A phenylalanine, one helical turn away from a tryptophan, is the landmark of this site on a glyoxalase from an unclassified Clostridium. Beside the aromatic pair lie strands bearing aliphatic side chains, bordered by polar loops. The binder is a helical minibinder of 89 residues. Nothing here has been tested at the bench: the structures and all effects on binding are a model's predictions.

The target, which may be one domain of the enzyme: MKLRNVLIVVKDIEQSKKYYHDLFGLEMLLDNGENMILSEGLVLQEEECWKDFLQGDVLPRNNHSELYFEEAEIERFVDKLERLYPETEYVNPLTTHSWGQKVIRFYDLDGNLIEVGTPA

The starting binder: SKMRMMRKLMRKFVKMTAFLAEQTEEGRAAAKKVADEIASGLKGKGRKKFRTLFNNIYEAAGKATPKQLDILLGGAQNIFSIQLVIAFQ

Here is the predicted structure of the unmutated complex.
Amino acid sequence: MKLRNVLIVVKDIEQSKKYYHDLFGLEMLLDNGENMILSEGLVLQEEECWKDFLQGDVLPRNNHSELYFEEAEIERFVDKLERLYPETEYVNPLTTHSWGQKVIRFYDLDGNLIEVGTPA
Amino acid sequence: SKMRMMRKLMRKFVKMTAFLAEQTEEGRAAAKKVADEIASGLKGKGRKKFRTLFNNIYEAAGKATPKQLDILLGGAQNIFSIQLVIAFQ
Repeated sequence: MKLRNVLIVVKDIEQSKKYYHDLFGLEMLLDNGENMILSEGLVLQEEECWKDFLQGDVLPRNNHSELYFEEAEIERFVDKLERLYPETEYVNPLTTHSWGQKVIRFYDLDGNLIEVGTPA
Repeated sequence: SKMRMMRKLMRKFVKMTAFLAEQTEEGRAAAKKVADEIASGLKGKGRKKFRTLFNNIYEAAGKATPKQLDILLGGAQNIFSIQLVIAFQ
């Protein structure tokens, strides 16, 4: 069994490409217009095409999943996030767990949930 | 039937991507041949969407590392599956 891709729905693929590159260094591997494959297997799917395909709604901020990224230099990451994307909506501010790990949770440009945490 | 044709086209797509994964001139040529067979089984917008997908994969595969290629071909298979569902509605 192999997890091939994780698909997230976005309103503007080019904006999201830049967002995930700026924050996480993900690179474009395939641009197919309405769908784009980034490194690590993250797929950006244009929202209107997805709604049409599913014949249903896309629900932002539904918290049914999260993307988890690992970052040792999390304070520098947060500085970058606030500098590049000052309108970011936080779910949890930078917090230190009792076991020492630091984490932060926020929504991407389209309400997809992201967590960034330090290595255990 | 629609289901039988969709299965045939998906099998050809998998074969096409296997040829691209070889990263050889022979593999790239074989993939083009299979792509023509897939296109002949599609019509109108479906054929055009597939031709676009193939051209993008073909170009990207020529530049990709083996790891990058595995990722993009896996995603491309999912894209094609969606195209097939739309094309045969």

At the start, the binder meets the target with its third and fourth helices. On helix 3, Asn56 hydrogen-bonds to the target's Asn32 and the backbone of its Asp31, while Ile57 rests on target Leu30. Helix 4 runs from target Leu29, touched by Gln68 and Ile71, past Arg4 and Asn5, to Trp50 and Phe53. Ile82 meets both rings, and Val85 and Ile86 lie against Phe53. Each candidate is made from the best design so far, called the template, and compared with it.

N78L ranks better than the starting design. Asn78, on helix 4, has no lasting contact with the target, whereas leucine settles against target Asn5, and binder Leu72 also comes to rest on target Leu30. Leucine is about the size of asparagine but has no amide needing hydrogen-bond partners, which probably suits a spot close to the target's nonpolar Leu7 and Val43. This candidate becomes the template.

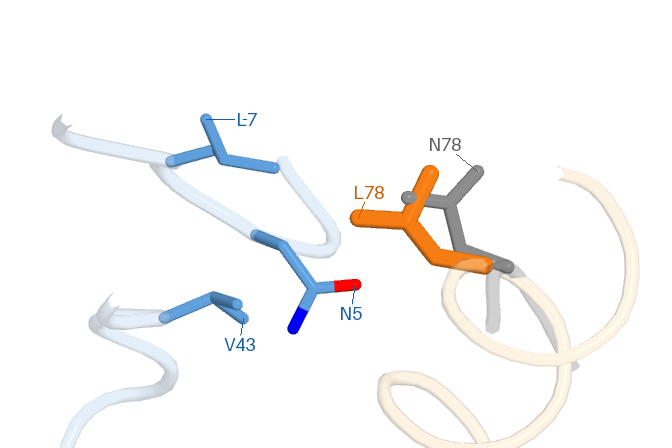
N78L beside target Asn5, Leu7 and Val43, with the old side chain in gray, the new one in orange and the target's residues in blue. In every panel, a dashed line is a polar contact in that particular model; the text follows the consensus of the predictions, so the two can differ.

Q23R+G74N+V85T is predicted to be helpful. Position 23, in a loop, makes no stable target contact with either side chain. On helix 4, Gly74 only grazes target Arg4 and Asn5, while asparagine lies against Arg4, and Thr85 keeps the contact that valine had with target Phe53. Binder Asp70 loses its salt bridge to target Lys2. The new contact at 74 is a plausible source of the gain, but the mutations are not separated, so none can be credited. All three are carried forward.

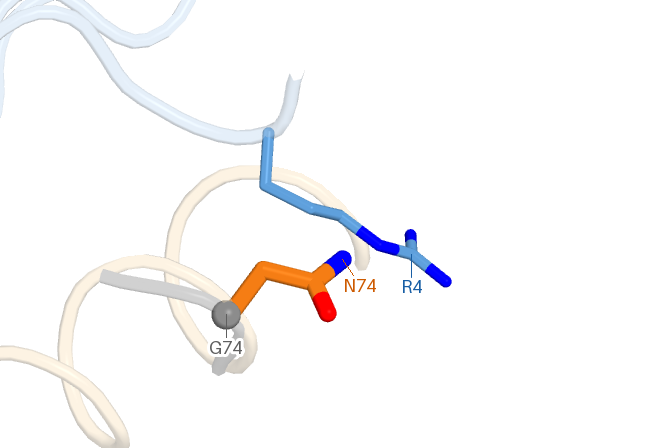
G74N next to target Arg4.

G41N ranks about level with the template. This position on helix 2 has no steady contact with the target as glycine or as asparagine, so the added amide has nothing there to engage. The template keeps its glycine.

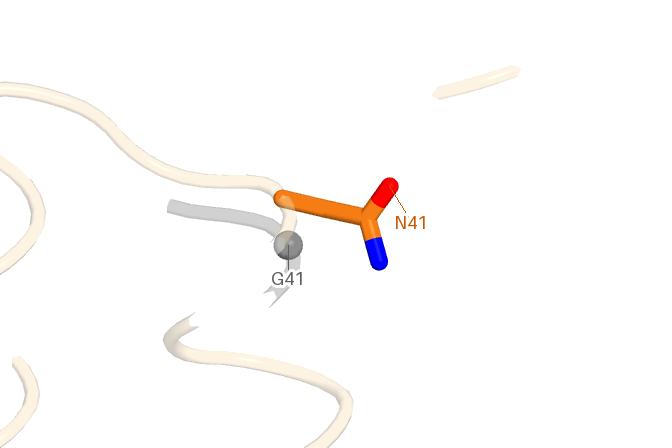
G41N, with no target residue near enough to draw.

K48E is predicted to be harmless, though no improvement. The mutation reverses a charge on helix 3, but neither side chain holds a contact with the target, which presumably explains the indifference. Lys48 stays.

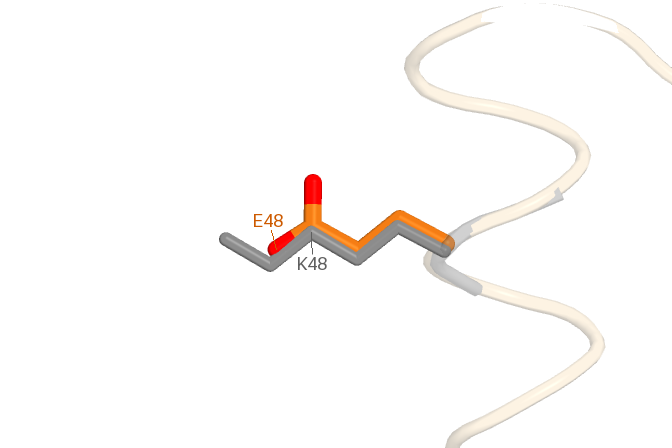
K48E, with no part of the target close enough to show.

L53N ranks far worse. In the template, the binder's Leu53 sits on helix 3 against target Asn32. With asparagine there, the binder can no longer be placed on the target with confidence, so there are no new contacts to read. An amide facing an amide might seem a natural match, but the result suggests that leucine's nonpolar shape matters more. The mutation is dropped.

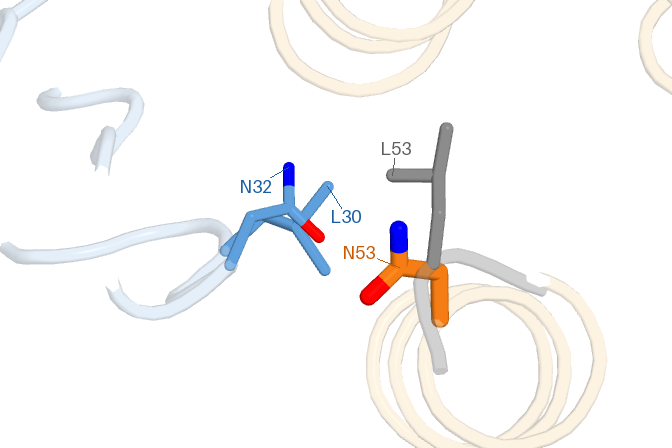
L53N near target Leu30 and Asn32.

L53F+I79V+I82L is predicted to be very harmful. It alters the binder's Leu53, which touches target Asn32, along with Ile79, which lies on Asn35 and Ile37, and Ile82, which lies on Trp50 and Phe53. All the replacements are hydrophobic, yet no reliable binding arrangement emerges. Preserving chemical class is not enough here, although this candidate cannot say which change of shape is responsible. The template stands.

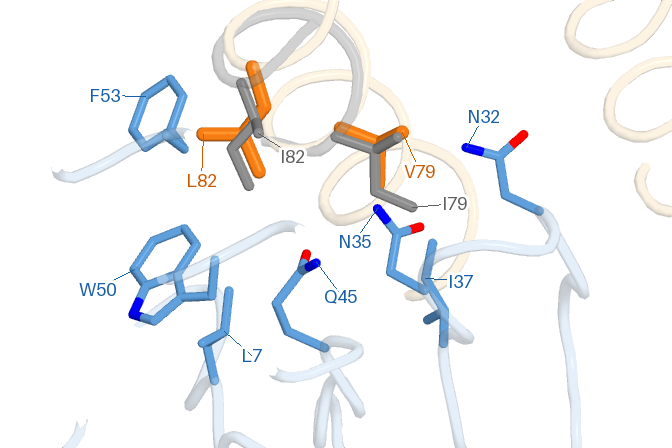
I82L and I79V among target Leu7, Asn32, Asn35, Ile37, Gln45, Trp50 and Phe53.

L53F on its own also ranks far worse. The ring keeps leucine's contact with target Asn32 and reaches Leu30 as well, and binder Ile71 picks up target Glu40. However, binder Asn56 loses its hydrogen bond to target Asn32, and the terminal Gln89 loses the one it makes to target Gln55. The larger side chain may nudge the binder out of register. It is not kept, and since it could account for the previous result by itself, I79V and I82L remain unjudged.

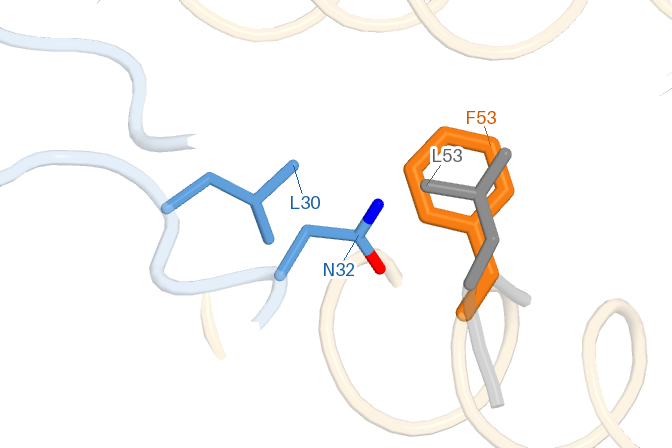
L53F beside target Leu30 and Asn32.

T52V leaves the ranking essentially unchanged. Threonine and valine have nearly the same shape, and on helix 3 each only brushes target Asn32. Trading the hydroxyl for a methyl group seems to matter little at this margin of the interface, and Thr52 remains.

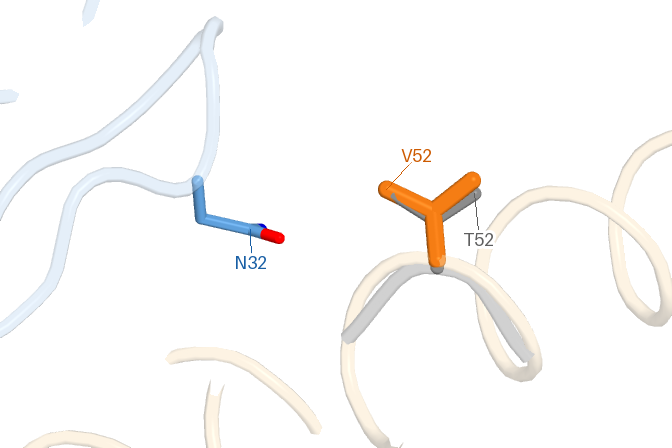
T52V alongside target Asn32.

For Q68W, the prediction is severe harm. Gln68, early in helix 4, rests on target Leu29, and tryptophan keeps that contact while extending to Glu27. At the binder's far end, the hydrogen bond from Gln89 to target Gln55 disappears. The bulky indole may shift the way the whole helix lies, at a cost that the extra contact does not repay. Glutamine is retained.

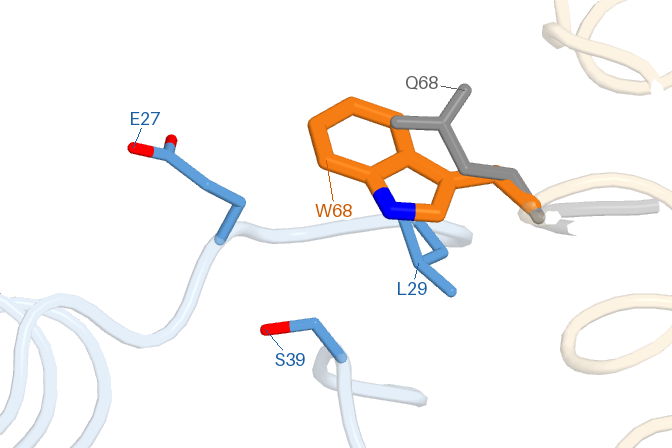
Q68W with target Glu27, Leu29 and Ser39.

L53H ranks far below the template. Leucine's contact with target Asn32 gives way to a complex whose arrangement is too uncertain to interpret. A small amide, a large nonpolar ring and a polar ring all do badly at this binder position, which suggests a need for something both aliphatic and close to leucine in size. Leu53 stays.

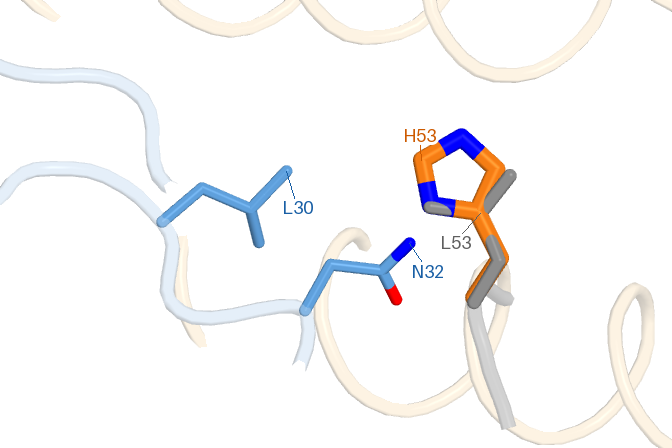
L53H close to target Leu30 and Asn32.

I71L ranks worse. On helix 4, leucine preserves isoleucine's contact with target Leu29 and adds one with Glu40. No contact is lost, so the contacts do not explain the decline, though the position of the side chain's branch may affect how snugly it fits. The template keeps Ile71.

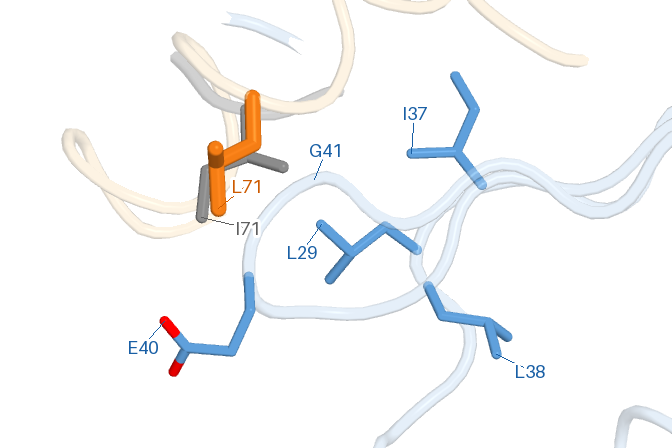
I71L amid target Leu29, Ile37, Leu38, Glu40 and Gly41.

A60K+Q68N+I86V is predicted to do great harm. Position 60, on helix 3, skims target Leu29 and Leu30 before and after, and Asn68 still rests on Leu29, but the shorter Val86 nearly loses hold of target Phe53. Elsewhere, binder Asn56 gains contact with Leu30 and binder Lys67 forms a salt bridge with Glu40. Against that, Leu53 leaves target Asn32, and the hydrogen bonds from Asn56 to Asn32 and from Gln89 to Gln55 break. The blame cannot be assigned to one mutation, and all three are discarded.

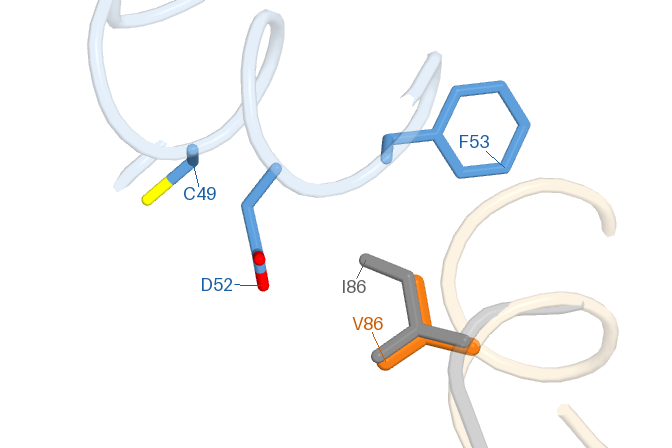
I86V near target Cys49, Asp52 and Phe53.

With N74Q, the design ranks worse. Glutamine lies against target Arg4 as asparagine does, but binder Gln89 again loses its hydrogen bond to target Gln55. The same amide on a longer, more flexible arm probably fits this spot less precisely. Asn74 is kept.

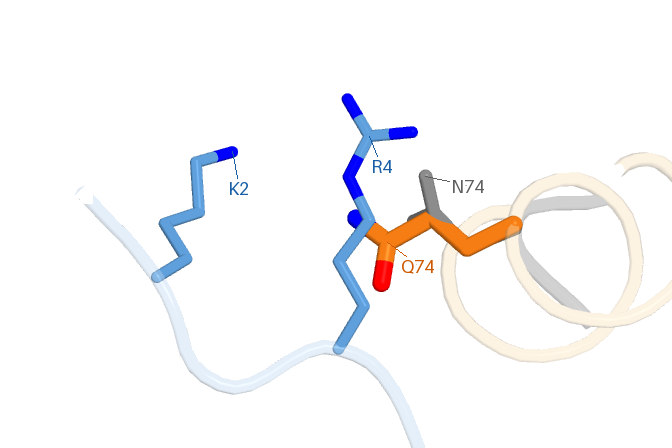
N74Q next to target Lys2 and Arg4.

L73Y is predicted to be helpful. Neither leucine nor tyrosine at this helix 4 position has a steady target contact, but the surroundings change. The backbones of binder Asn74 and Gly75 form hydrogen bonds with target Asn5, and Asn56 settles on target Leu30, while Leu53 and Ile57 lose their contacts with Asn32 and Leu30, respectively. The effect is presumably indirect, perhaps through the way helix 4 sits in the bundle. Tyr73 enters the template.

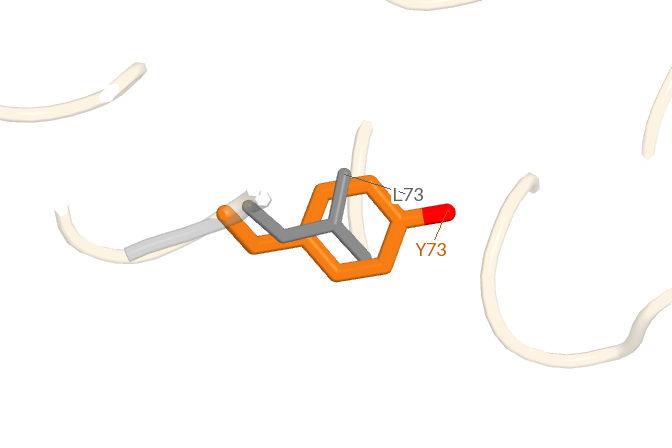
L73Y, with no target residue in drawing range.

Q89E ranks far worse. The binder's last residue, Gln89, leans on target Gln55 and hydrogen-bonds to it, whereas glutamate makes no lasting contact. Binder Ile57 regains target Leu30, evidently without making up the loss. Glutamate cannot donate a hydrogen bond from its side chain, and its charge may be repelled by the nearby target Asp52. The template keeps Gln89.

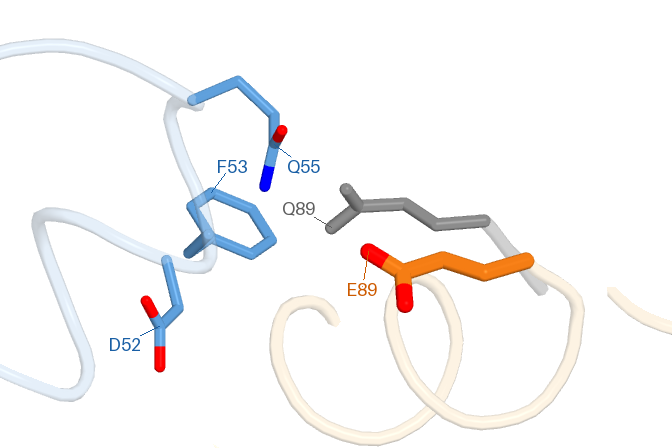
Q89E beside target Asp52, Phe53 and Gln55.

The model predicts D70S+L78A+I79M to be very harmful, and it is not adopted. In the template, Asp70 by now only grazes target Arg4, while Leu78 covers Asn5, Leu7 and Val43, and Ile79 lies on Asn35 and Ile37. The candidate has no dependable placement on the target. Cutting Leu78 back to alanine would empty a hydrophobic patch and is a likely cause, but the other two mutations may contribute.

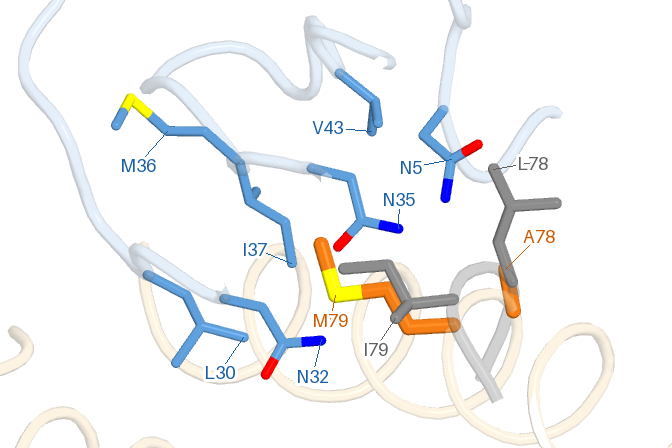
I79M and L78A among target Asn5, Leu30, Asn32, Asn35, Met36, Ile37 and Val43.

S81D ranks better. Serine and aspartate at this helix 4 position both make only glancing contact with target Phe53, and the one change elsewhere is that binder Ile57 returns to target Leu30. The local contacts offer no clear reason for the gain, and the aspartate may act through the binder's own structure or charge. The candidate becomes the template.

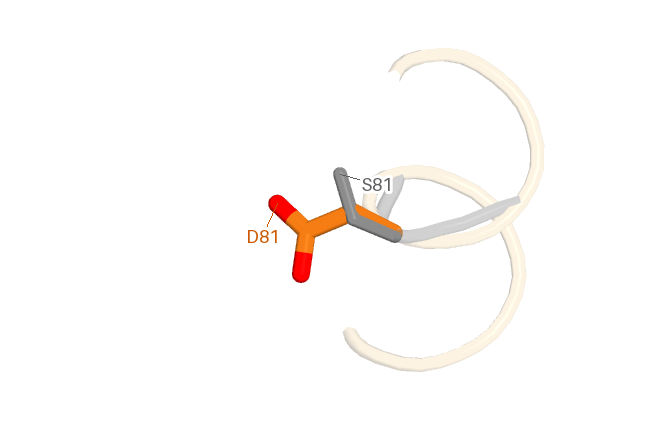
S81D, with no target residue close enough to be drawn.

G75N ranks much worse. Gly75 brings the backbone of helix 4 close enough to hydrogen-bond with target Asn5, and with asparagine the binder has no trustworthy position at all. There is probably no room for this side chain where the helix approaches the target so closely. The glycine stays.

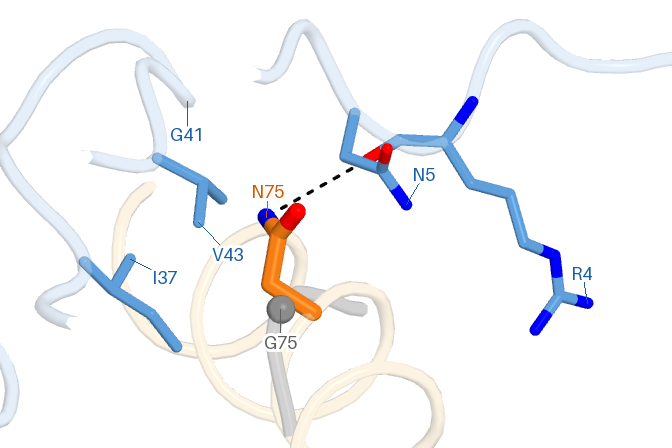
G75N surrounded by target Arg4, Asn5, Ile37, Gly41 and Val43.

I79F is predicted to be strongly harmful. Isoleucine lies on target Asn35 and Ile37, while phenylalanine keeps Asn35 but exchanges Ile37 for Asn32. Binder Asn56 loses both its contact with Leu30 and its hydrogen bond to Asn32, and Asn74 loses its backbone bond to Asn5, although Ile71 gains target Glu40. The ring seems to abandon a nonpolar partner and crowd the polar contacts nearby. Ile79 is retained.

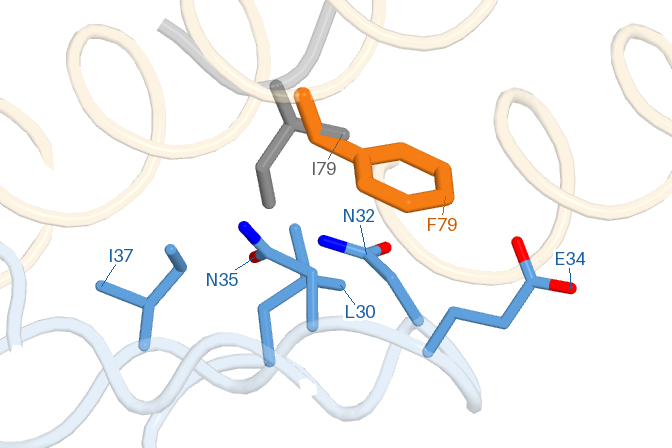
I79F with target Leu30, Asn32, Glu34, Asn35 and Ile37.

The best design overall is the template reached with S81D, carrying Q23R+L73Y+G74N+N78L+S81D+V85T. It ranks far better than the start, and its interface is predicted with confidence.

The final binder: SKMRMMRKLMRKFVKMTAFLAERTEEGRAAAKKVADEIASGLKGKGRKKFRTLFNNIYEAAGKATPKQLDILYNGAQLIFDIQLTIAFQ

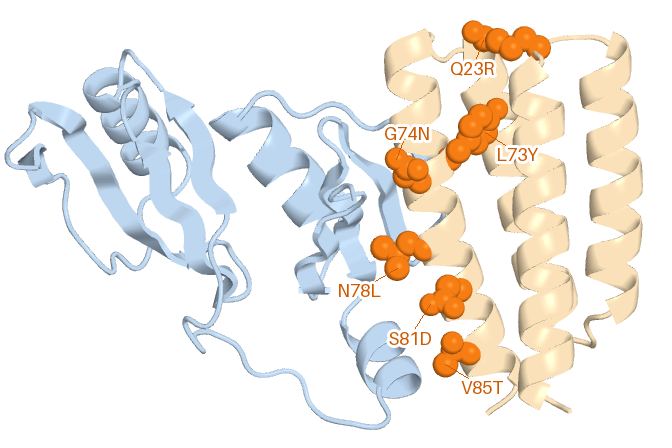
The whole final complex, with the target in pale blue, the binder in pale orange and the side chains that differ from the start as orange spheres.

For this target, the predictions favor a closely fitted helix 4 with medium-sized aliphatic side chains at its center: Leu78 over target Asn5, Leu7 and Val43, and Ile79 on Asn35 and Ile37. Ile82, Thr85 and Ile86 gather around the target's Phe53, though none is tested alone. At the other end, binder Ile57, Gln68, Ile71 and Leu72 cover target Leu29 and Leu30. Gly75 is best left small so that the backbone can reach target Asn5.

Around this core, the favored polar residues are mostly neutral amides: Asn56 for target Asp31 and Asn32, Asn74 for Arg4, and Gln89 for Gln55 and the backbone of Asp52. Binder Lys49 adds a salt bridge to target Glu34. Leucine is preferred at binder position 53, and Tyr73 and Asp81 appear to help indirectly, while positions 41, 48 and 52 tolerate the changes tried. The predictions argue against aromatic rings at binder positions 53, 68 and 79, polar residues at 53, asparagine at 75 and an acidic side chain at 89, and they disfavor even the conservative swaps to leucine at 71 and glutamine at 74.